The starting design is a nanobody with no settled position on its target, an AsnC family transcriptional regulator from Aliiruegeria: the model cannot place it with confidence. All structures and outcomes here are computational, with each verdict coming from a predicted interface and none from an experiment.

Target sequence: MNNCVFVQIRCAPGTTYEVADAIALREIHSELFSTSGEYDLLLKLYVPEGADVGHYINENVACIPNVQRTLTTMTFRAF

Starting nanobody: QVQLVESGGGLVQAGDSLTLSCAASGRTSGIYVMGWFRQHPGKEREFVASIMWFTGSTYYADSVKGRFTISRDDVKNMVYLQMNSLKPEDTAVYYCAADLRVRGLLRPESYDYWGQGTQVTVSS

Computed backbone of the complex, before any changes:
């Protein structure tokens, strides 16, 4: 199991499905949920072993059009 | 649960057209993506086409781009694959697939629900 991180994503108004489609097109090991509150999406992301987590998120998530803000939560151990 | 049933397969000549249909039933309100895969004899399933349910965006494998068209009918919960200019290389079992989650669209592992398959045979 590669590192698991959670990324909360805030999308420009009315663009949540477009952002979701763009994430699907990345073909990365992840799971995506719609959420309420300040953020629109929660992405559970499995970063490949040896990859720089920040760089991986920038390349696959933060670069997507209509992504306004991200908040990354690193994890250390699953129980 | 989602059930998928393909239809429209058969034997055709090279250059012919054929339309495949996929009927979705069950808990279809949650479908995010539907698509078509095909399996050549002795090979693994390969991506053919997909349609994103909410945006309507379509994606195609390079080998079928320009010849095949995926479409949907939201009212009937149907997905169609219009196959034009068929080649012997298109001979395969064609599978309808669906997923409720955003996991990707090109790999069979990204889809939880599958039909039984329909045979398409293109003779020279």
């Amino acid at each position: 199991m590669n590192n698991c991180v959670f990324v909360q994503i805030r999308c420009a108004p009315g663009t949540t499905y477009e952002v979701a489609d763009a994430i699907a097109l990345r073909e990365i090991h992840s799971e995506l949920f719609s959420t309420s509150g300040e953020y629109d999406l929660l992405l559970k992301l499995y970063v490949p072993e040896g990859a720089d987590v920040g760089h991986y998120i920038n390349e696959n998530v933060a670069c997507i059009p209509n992504v306004q803000r991200t908040l990354t939560t690193m994890t250390f151990r699953a129980f | 649960q989602v059930q998928l049933v393909e239809s429209g397969g058969g034997l055709v000549q090279a250059g012919d057209s054929l339309t495949l249909s996929c009927a979705a039933s069950g808990r279809t309100s949650g479908i995010y993506v539907m698509g078509w895969f095909r399996q050549h004899p002795g090979k693994e399933r390969e991506f053919v086409a997909s349609i994103m349910w909410f945006t309507g965006s379509t994606y195609y494998a390079d080998s079928v781009k320009g010849r095949f068209t995926i479409s949907r009918d939201d009212v009937k919960n149907m997905v169609y694959l219009q196959m034009n200019s068929l080649k012997p290389e298109d001979t395969a079992v064609y599978y309808c697939a669906a997923d409720l989650r955003v996991r990707g669209l090109l790999r069979p592992e990204s889809y939880d629900y599958w039909g039984q398959g329909t045979q398409v045979t293109v003779s020279s």

Residues are numbered sequentially along each chain, without an antibody numbering scheme. All mutations are in the nanobody.

The double mutation Phe54Met/Leu106Arg leaves predicted binding about the same. It trades a CDR2 ring for a flexible side chain and adds a positive charge to CDR3. The nanobody still has no reliable placement, and the starting design stays.

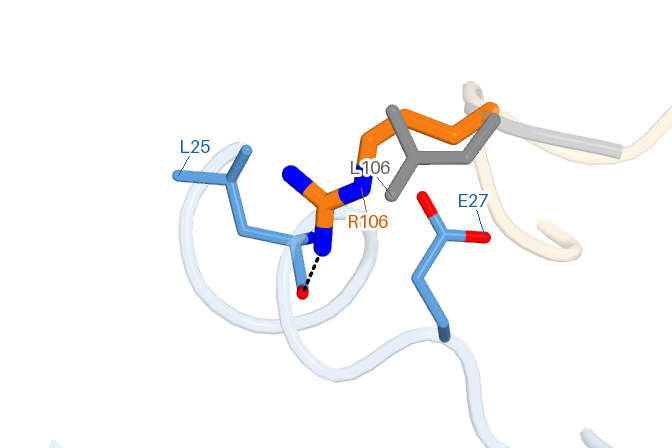
Leu106Arg near the target's Leu25 and Glu27, with the old side chain gray, the new one orange and target residues blue. Only one of the repeated predictions is pictured each time, with dashes for its possible hydrogen bonds; the text follows the consensus of the predictions, so the two can differ.

With Arg103Gln, the design ranks about level with the start. Removing this CDR3 charge while keeping a polar side chain does not settle the complex, and the mutation is not kept.

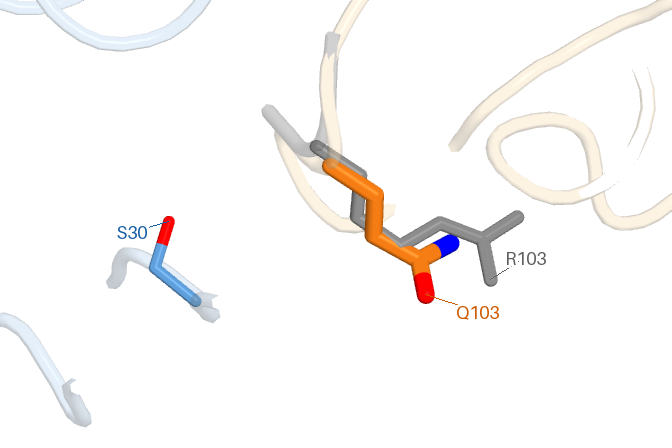
Arg103Gln beside the target's Ser30.

Thr55Asn/Gly104Ala/Arg107Lys gives a poorer predicted binder than the start. The changes, one in CDR2 and two in CDR3, are chemically modest. With no trustworthy pose before or after, contacts cannot explain the decline.

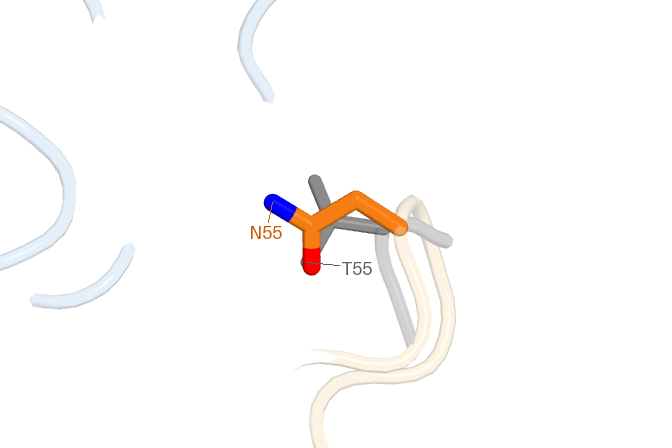
Thr55Asn, with the old binder laid onto the new pose and no target residue close enough to be drawn.

Met52Arg/Leu106Lys/Arg107Asn also ranks worse than the start. Two hydrophobic side chains in CDR2 and CDR3 become positively charged, and an arginine becomes neutral. The placement remains uncertain, leaving the cause open.

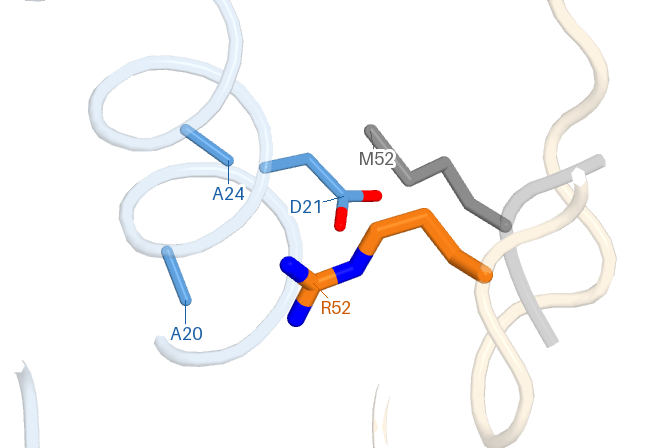
Met52Arg near the target's Ala20, Asp21 and Ala24.

Leu105Phe is predicted to improve binding. The nanobody now takes a defined position, with Phe105 in CDR3 lying against Ala24 and Leu25 on a target helix and making a backbone hydrogen bond to Glu27 in the following loop. The broad ring plausibly covers this nonpolar patch better than leucine does. Because the mutation comes alone, the gain is its own, and this becomes the best design so far.

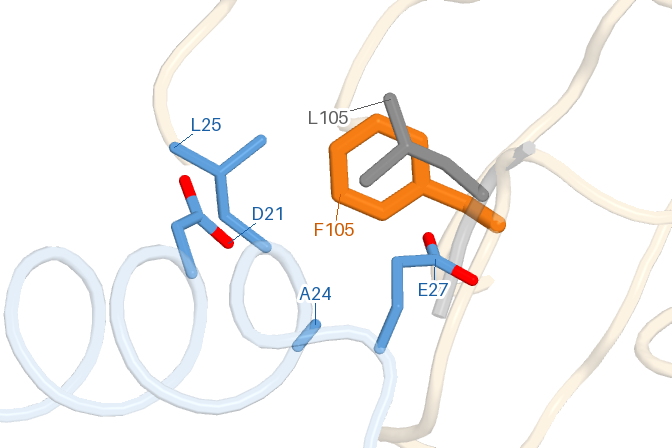
Leu105Phe among the target's Asp21, Ala24, Leu25 and Glu27.

Adding Tyr32Leu/Tyr59Trp makes the nanobody far less likely to bind, by the model. Tyr32 in CDR1 had hydrogen bonded to the target's Asp21 and rested on Ala24, while Tyr59 in CDR2 lay against Leu25. The defined pose now disappears. Leucine lacks the flat ring and tryptophan needs more room, so either could disturb the fit. Both tyrosines stay.

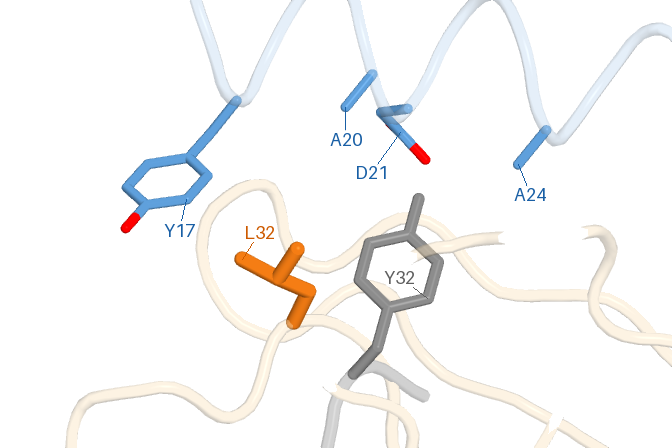
Tyr32Leu near the target's Tyr17, Ala20, Asp21 and Ala24.

Ser57Asn/Ser110Asn ranks better than the best design so far. In CDR2, Ser57 only grazed the target's Asp21, whereas Asn57 hydrogen bonds to both Glu18 and Asp21. In CDR3, Asn110 finds the target's Glu27, where serine had no lasting contact. The longer amides seem to bring hydrogen bond donors within reach of these carboxylates. Both are carried forward, though their shares of the gain cannot be separated.

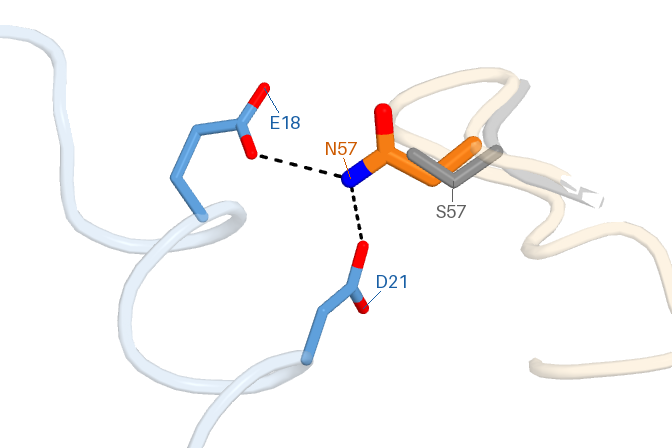
Ser57Asn facing the target's Glu18 and Asp21.

The triple mutation Tyr32Phe/Met52Phe/Gly104Phe yields a better predicted binder again. Phe32 gives up the hydrogen bond to the target's Asp21 but covers Ala20 as well as Ala24. Phe52 in CDR2 extends methionine's contact with Asp21 to Ala24 and Leu25. In CDR3, where glycine merely brushed the target, Phe104 lies along Leu25, Arg26 and Glu27.

Their neighbors adjust too. The nanobody's Val102 gains contact with the target's Ile23 and Ala24, and Phe105 exchanges its packing on Ala24 for a hydrogen bond between their backbones. Phe105 and Leu106 lose their backbone hydrogen bonds to the target's Glu27. The wider nonpolar coverage appears to outweigh the lost bonds, and all three mutations are kept.

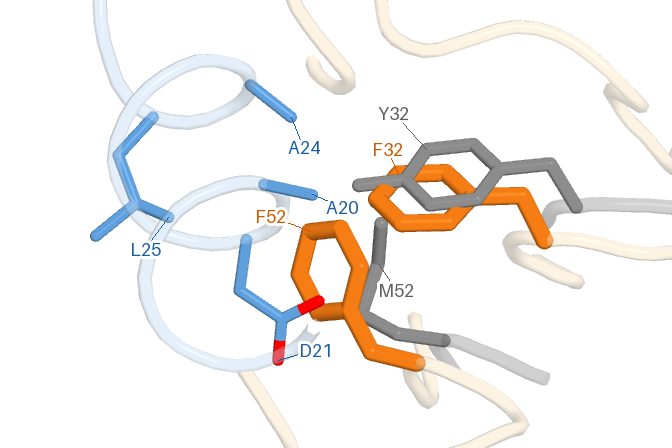
Tyr32Phe and Met52Phe against the target's Ala20, Asp21, Ala24 and Leu25.

Thr55Ser/Arg107Tyr is predicted to impair binding severely. Ser55 retains threonine's hydrogen bond to the target's Asp21 but loses its packing on Tyr17, Glu18 and Asp21, and nearby Asn57 loses both its hydrogen bonds. Tyr107 replaces a salt bridge to the target's Glu27 with a hydrogen bond and packing. New contacts, from the nanobody's Phe32 to Asp21 and its Arg101 to Glu31, do not compensate. Threonine's methyl group may help seat CDR2, although the mutation is not tested alone. Neither change is kept.

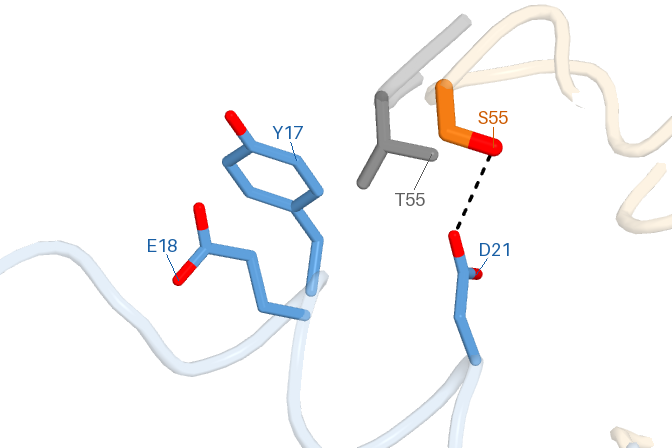
Thr55Ser beside the target's Tyr17, Glu18 and Asp21.

Phe54Tyr/Phe104Gly/Leu106Lys ranks far below the best design so far, and the model can no longer place it reliably. Phe54 had rested on the target's Tyr17, and Phe104 on Leu25 through Glu27, while Leu106 had no persistent contact. Deleting the ring at 104 is the most obvious loss, though the added hydroxyl or charge may contribute.

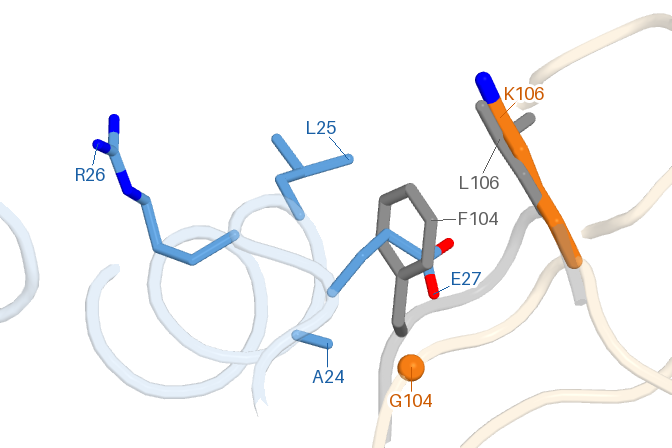
Phe104Gly and Leu106Lys near the target's Ala24, Leu25, Arg26 and Glu27.

With Phe54Arg/Phe104Gly, the nanobody is again a much poorer predicted binder, without a dependable pose. This pair removes the rings that met the target's Tyr17 at one end of the site and Leu25 through Glu27 at the other, probably loosening both ends at once. The two phenylalanines stay.

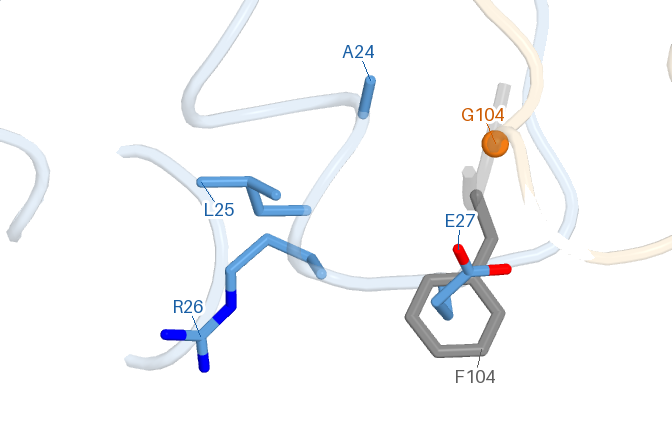
Phe104Gly beside the target's Ala24, Leu25, Arg26 and Glu27.

Phe32Leu/Arg107Gln is far less likely to bind, by the model, than the best design so far. The mutations remove the ring over the target's Ala20 and Ala24 and the charge paired with Glu27, and the placement becomes uncertain. Both designs with leucine at nanobody position 32 lose their pose, suggesting that a flat ring suits these small alanines, though each carries a second mutation.

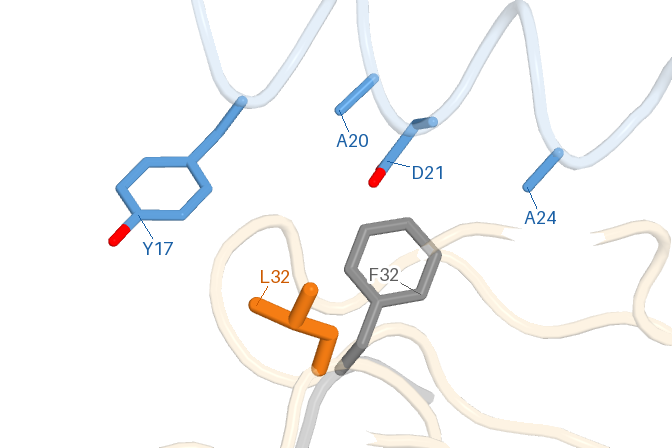
Phe32Leu near the target's Tyr17, Ala20, Asp21 and Ala24.

Phe104Gly/Phe105Leu/Leu106Lys ranks much worse as well. A pose survives, but Gly104 only skims the target's Ala24 and Glu27, and Lys106 hardly reaches Glu27. Leu105 still meets Leu25, with its backbone bond moving from Ala24 to Glu27. The nanobody's Phe32 also loses Ala24, and Val102 loses Ala20 and Ile23. Shrinking the CDR3 side chains thus seems to loosen packing beyond the mutated positions, and the changes are dropped.

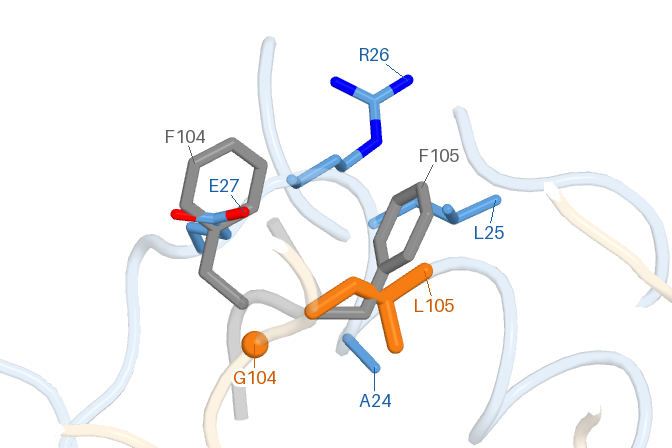
Phe104Gly and Phe105Leu along the target's Ala24, Leu25, Arg26 and Glu27.

Phe54Tyr/Asn57Asp is predicted to impair binding greatly. Asn57 had hydrogen bonded to the target's Glu18 and Asp21. Aspartate has nearly the same shape but no side-chain donor, and it would bring a negative charge to two others. Repulsion is a likely reason the pose dissolves, although the hydroxyl added beside the target's Tyr17 cannot be excluded. The pair is not retained.

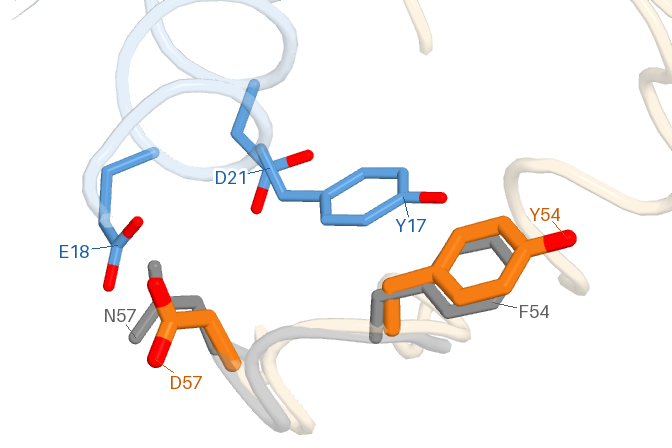
Asn57Asp and Phe54Tyr near the target's Tyr17, Glu18 and Asp21.

Phe54Gln/Tyr59Phe/Val102Leu produces a far poorer predicted binder, which the model cannot position confidently. Val102 had nestled among the target's Ala20, Ile23, Ala24 and Leu32, where leucine may be too long. The design also loses the ring against the target's Tyr17 and the hydroxyl of the tyrosine lying on Leu25. Any of these could matter, and none is kept.

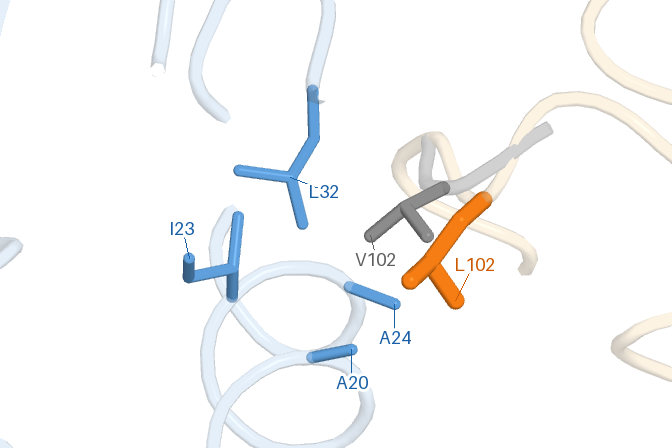
Val102Leu among the target's Ala20, Ile23, Ala24 and Leu32, with the variant laid onto the earlier design's pose.

Phe105Ile/Arg107Ser makes the nanobody more likely to bind, by the model, and becomes the best design so far. Ile105 preserves the backbone hydrogen bond with the target's Ala24 and packs on both Ala24 and Leu25, where phenylalanine packed only on Leu25. The compact, branched side chain may fit better now that rings occupy nanobody positions 52 and 104. Ser107 makes no lasting contact, so the salt bridge to the target's Glu27 is dispensable here. Which mutation supplies the gain is unresolved.

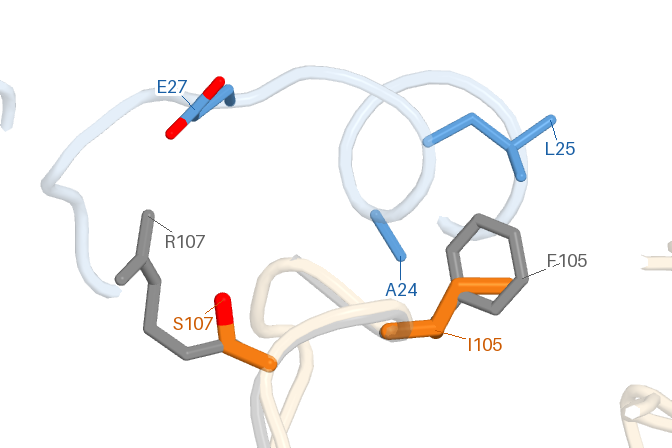
Phe105Ile and Arg107Ser near the target's Ala24, Leu25 and Glu27.

Built on that design, Asn57Glu/Val102Leu/Ile105Tyr ranks far worse and has no reliable pose. Glutamate puts a negative charge where asparagine bonded to the target's Glu18 and Asp21. Leucine again lengthens the side chain next to Ile23, and tyrosine brings bulk and a hydroxyl to the Ala24 and Leu25 patch. Repulsion and crowding are both plausible, and all three are discarded.

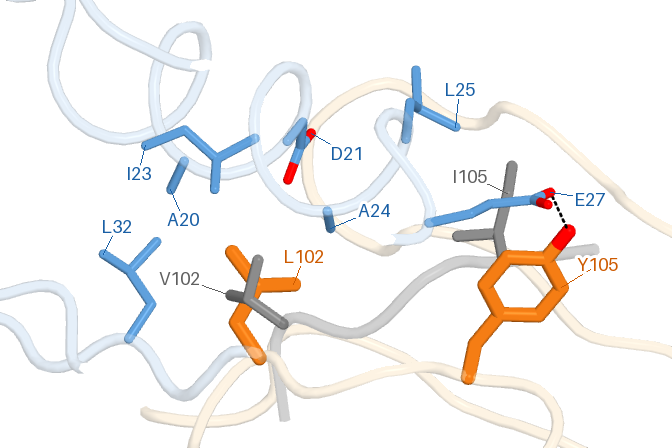
Val102Leu and Ile105Tyr near the target's Ala20, Ile23, Ala24, Leu25 and Leu32.

Phe54Tyr/Phe104Arg is predicted to impair binding sharply and is not kept. Tyr54 still rests on the target's Tyr17, but Arg104 leaves Leu25 and Arg26 to lie along Glu27, Ile28 and His29. The nanobody's Val102 also loses Ile23. The contacts point mainly to lost packing in CDR3, though every design containing Tyr54 has fared poorly.

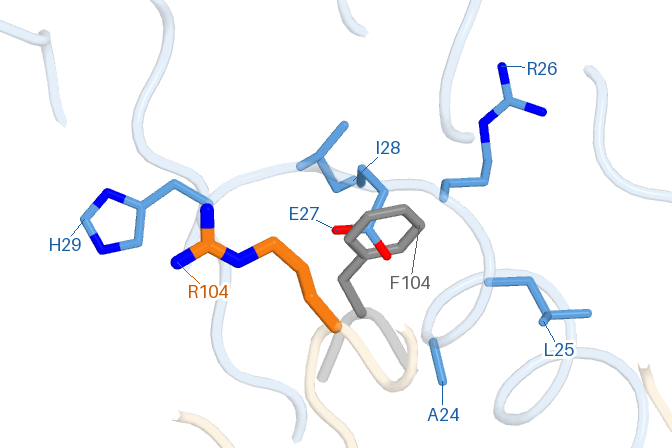
Phe104Arg along the target's Ala24 through His29.

The best design overall carries Tyr32Phe/Met52Phe/Ser57Asn/Gly104Phe/Leu105Ile/Arg107Ser/Ser110Asn. It ranks far better than the start and has a confidently predicted interface.

Final nanobody: QVQLVESGGGLVQAGDSLTLSCAASGRTSGIFVMGWFRQHPGKEREFVASIFWFTGNTYYADSVKGRFTISRDDVKNMVYLQMNSLKPEDTAVYYCAADLRVRFILSPENYDYWGQGTQVTVSS

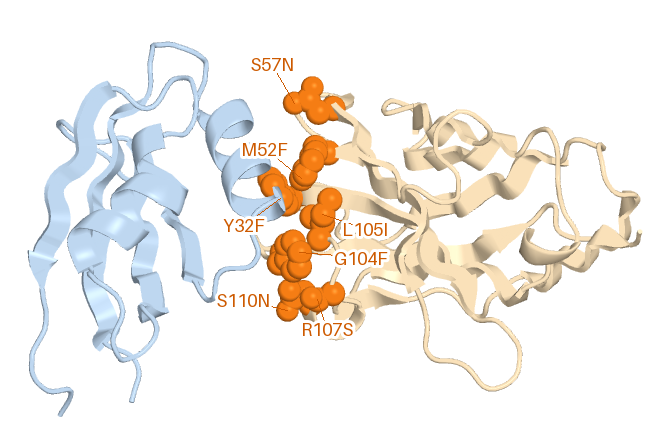
The whole final complex, with the target pale blue, the binder pale orange and side chains that differ from the start as orange spheres.

The predictions favor a binder that covers the target's helix from Tyr17 to Leu25 and the loop just beyond it. The nonpolar center, around Ala20, Ile23, Ala24 and Leu25, suits aromatic rings at nanobody positions 32, 52 and 59, a compact valine at 102, and a hydrophobic residue at 105, where isoleucine combines packing with a backbone hydrogen bond. Phe54 covers the target's Tyr17 at one end, and Phe104 covers Leu25 through Glu27 at the other. The acidic Glu18 and Asp21 are best met by neutral hydrogen bond donors, the nanobody's Thr55 and Asn57, while Glu27 needs no salt bridge.

The predictions argue against negative charge at nanobody position 57, leucine at 32 or 102, serine at 55, tyrosine at 105, and replacing the phenylalanines at 54 and 104. These warnings all come from combined mutations, so they are firmest where the same pattern recurs, as with acidic residues at 57 and the loss of the ring at 104.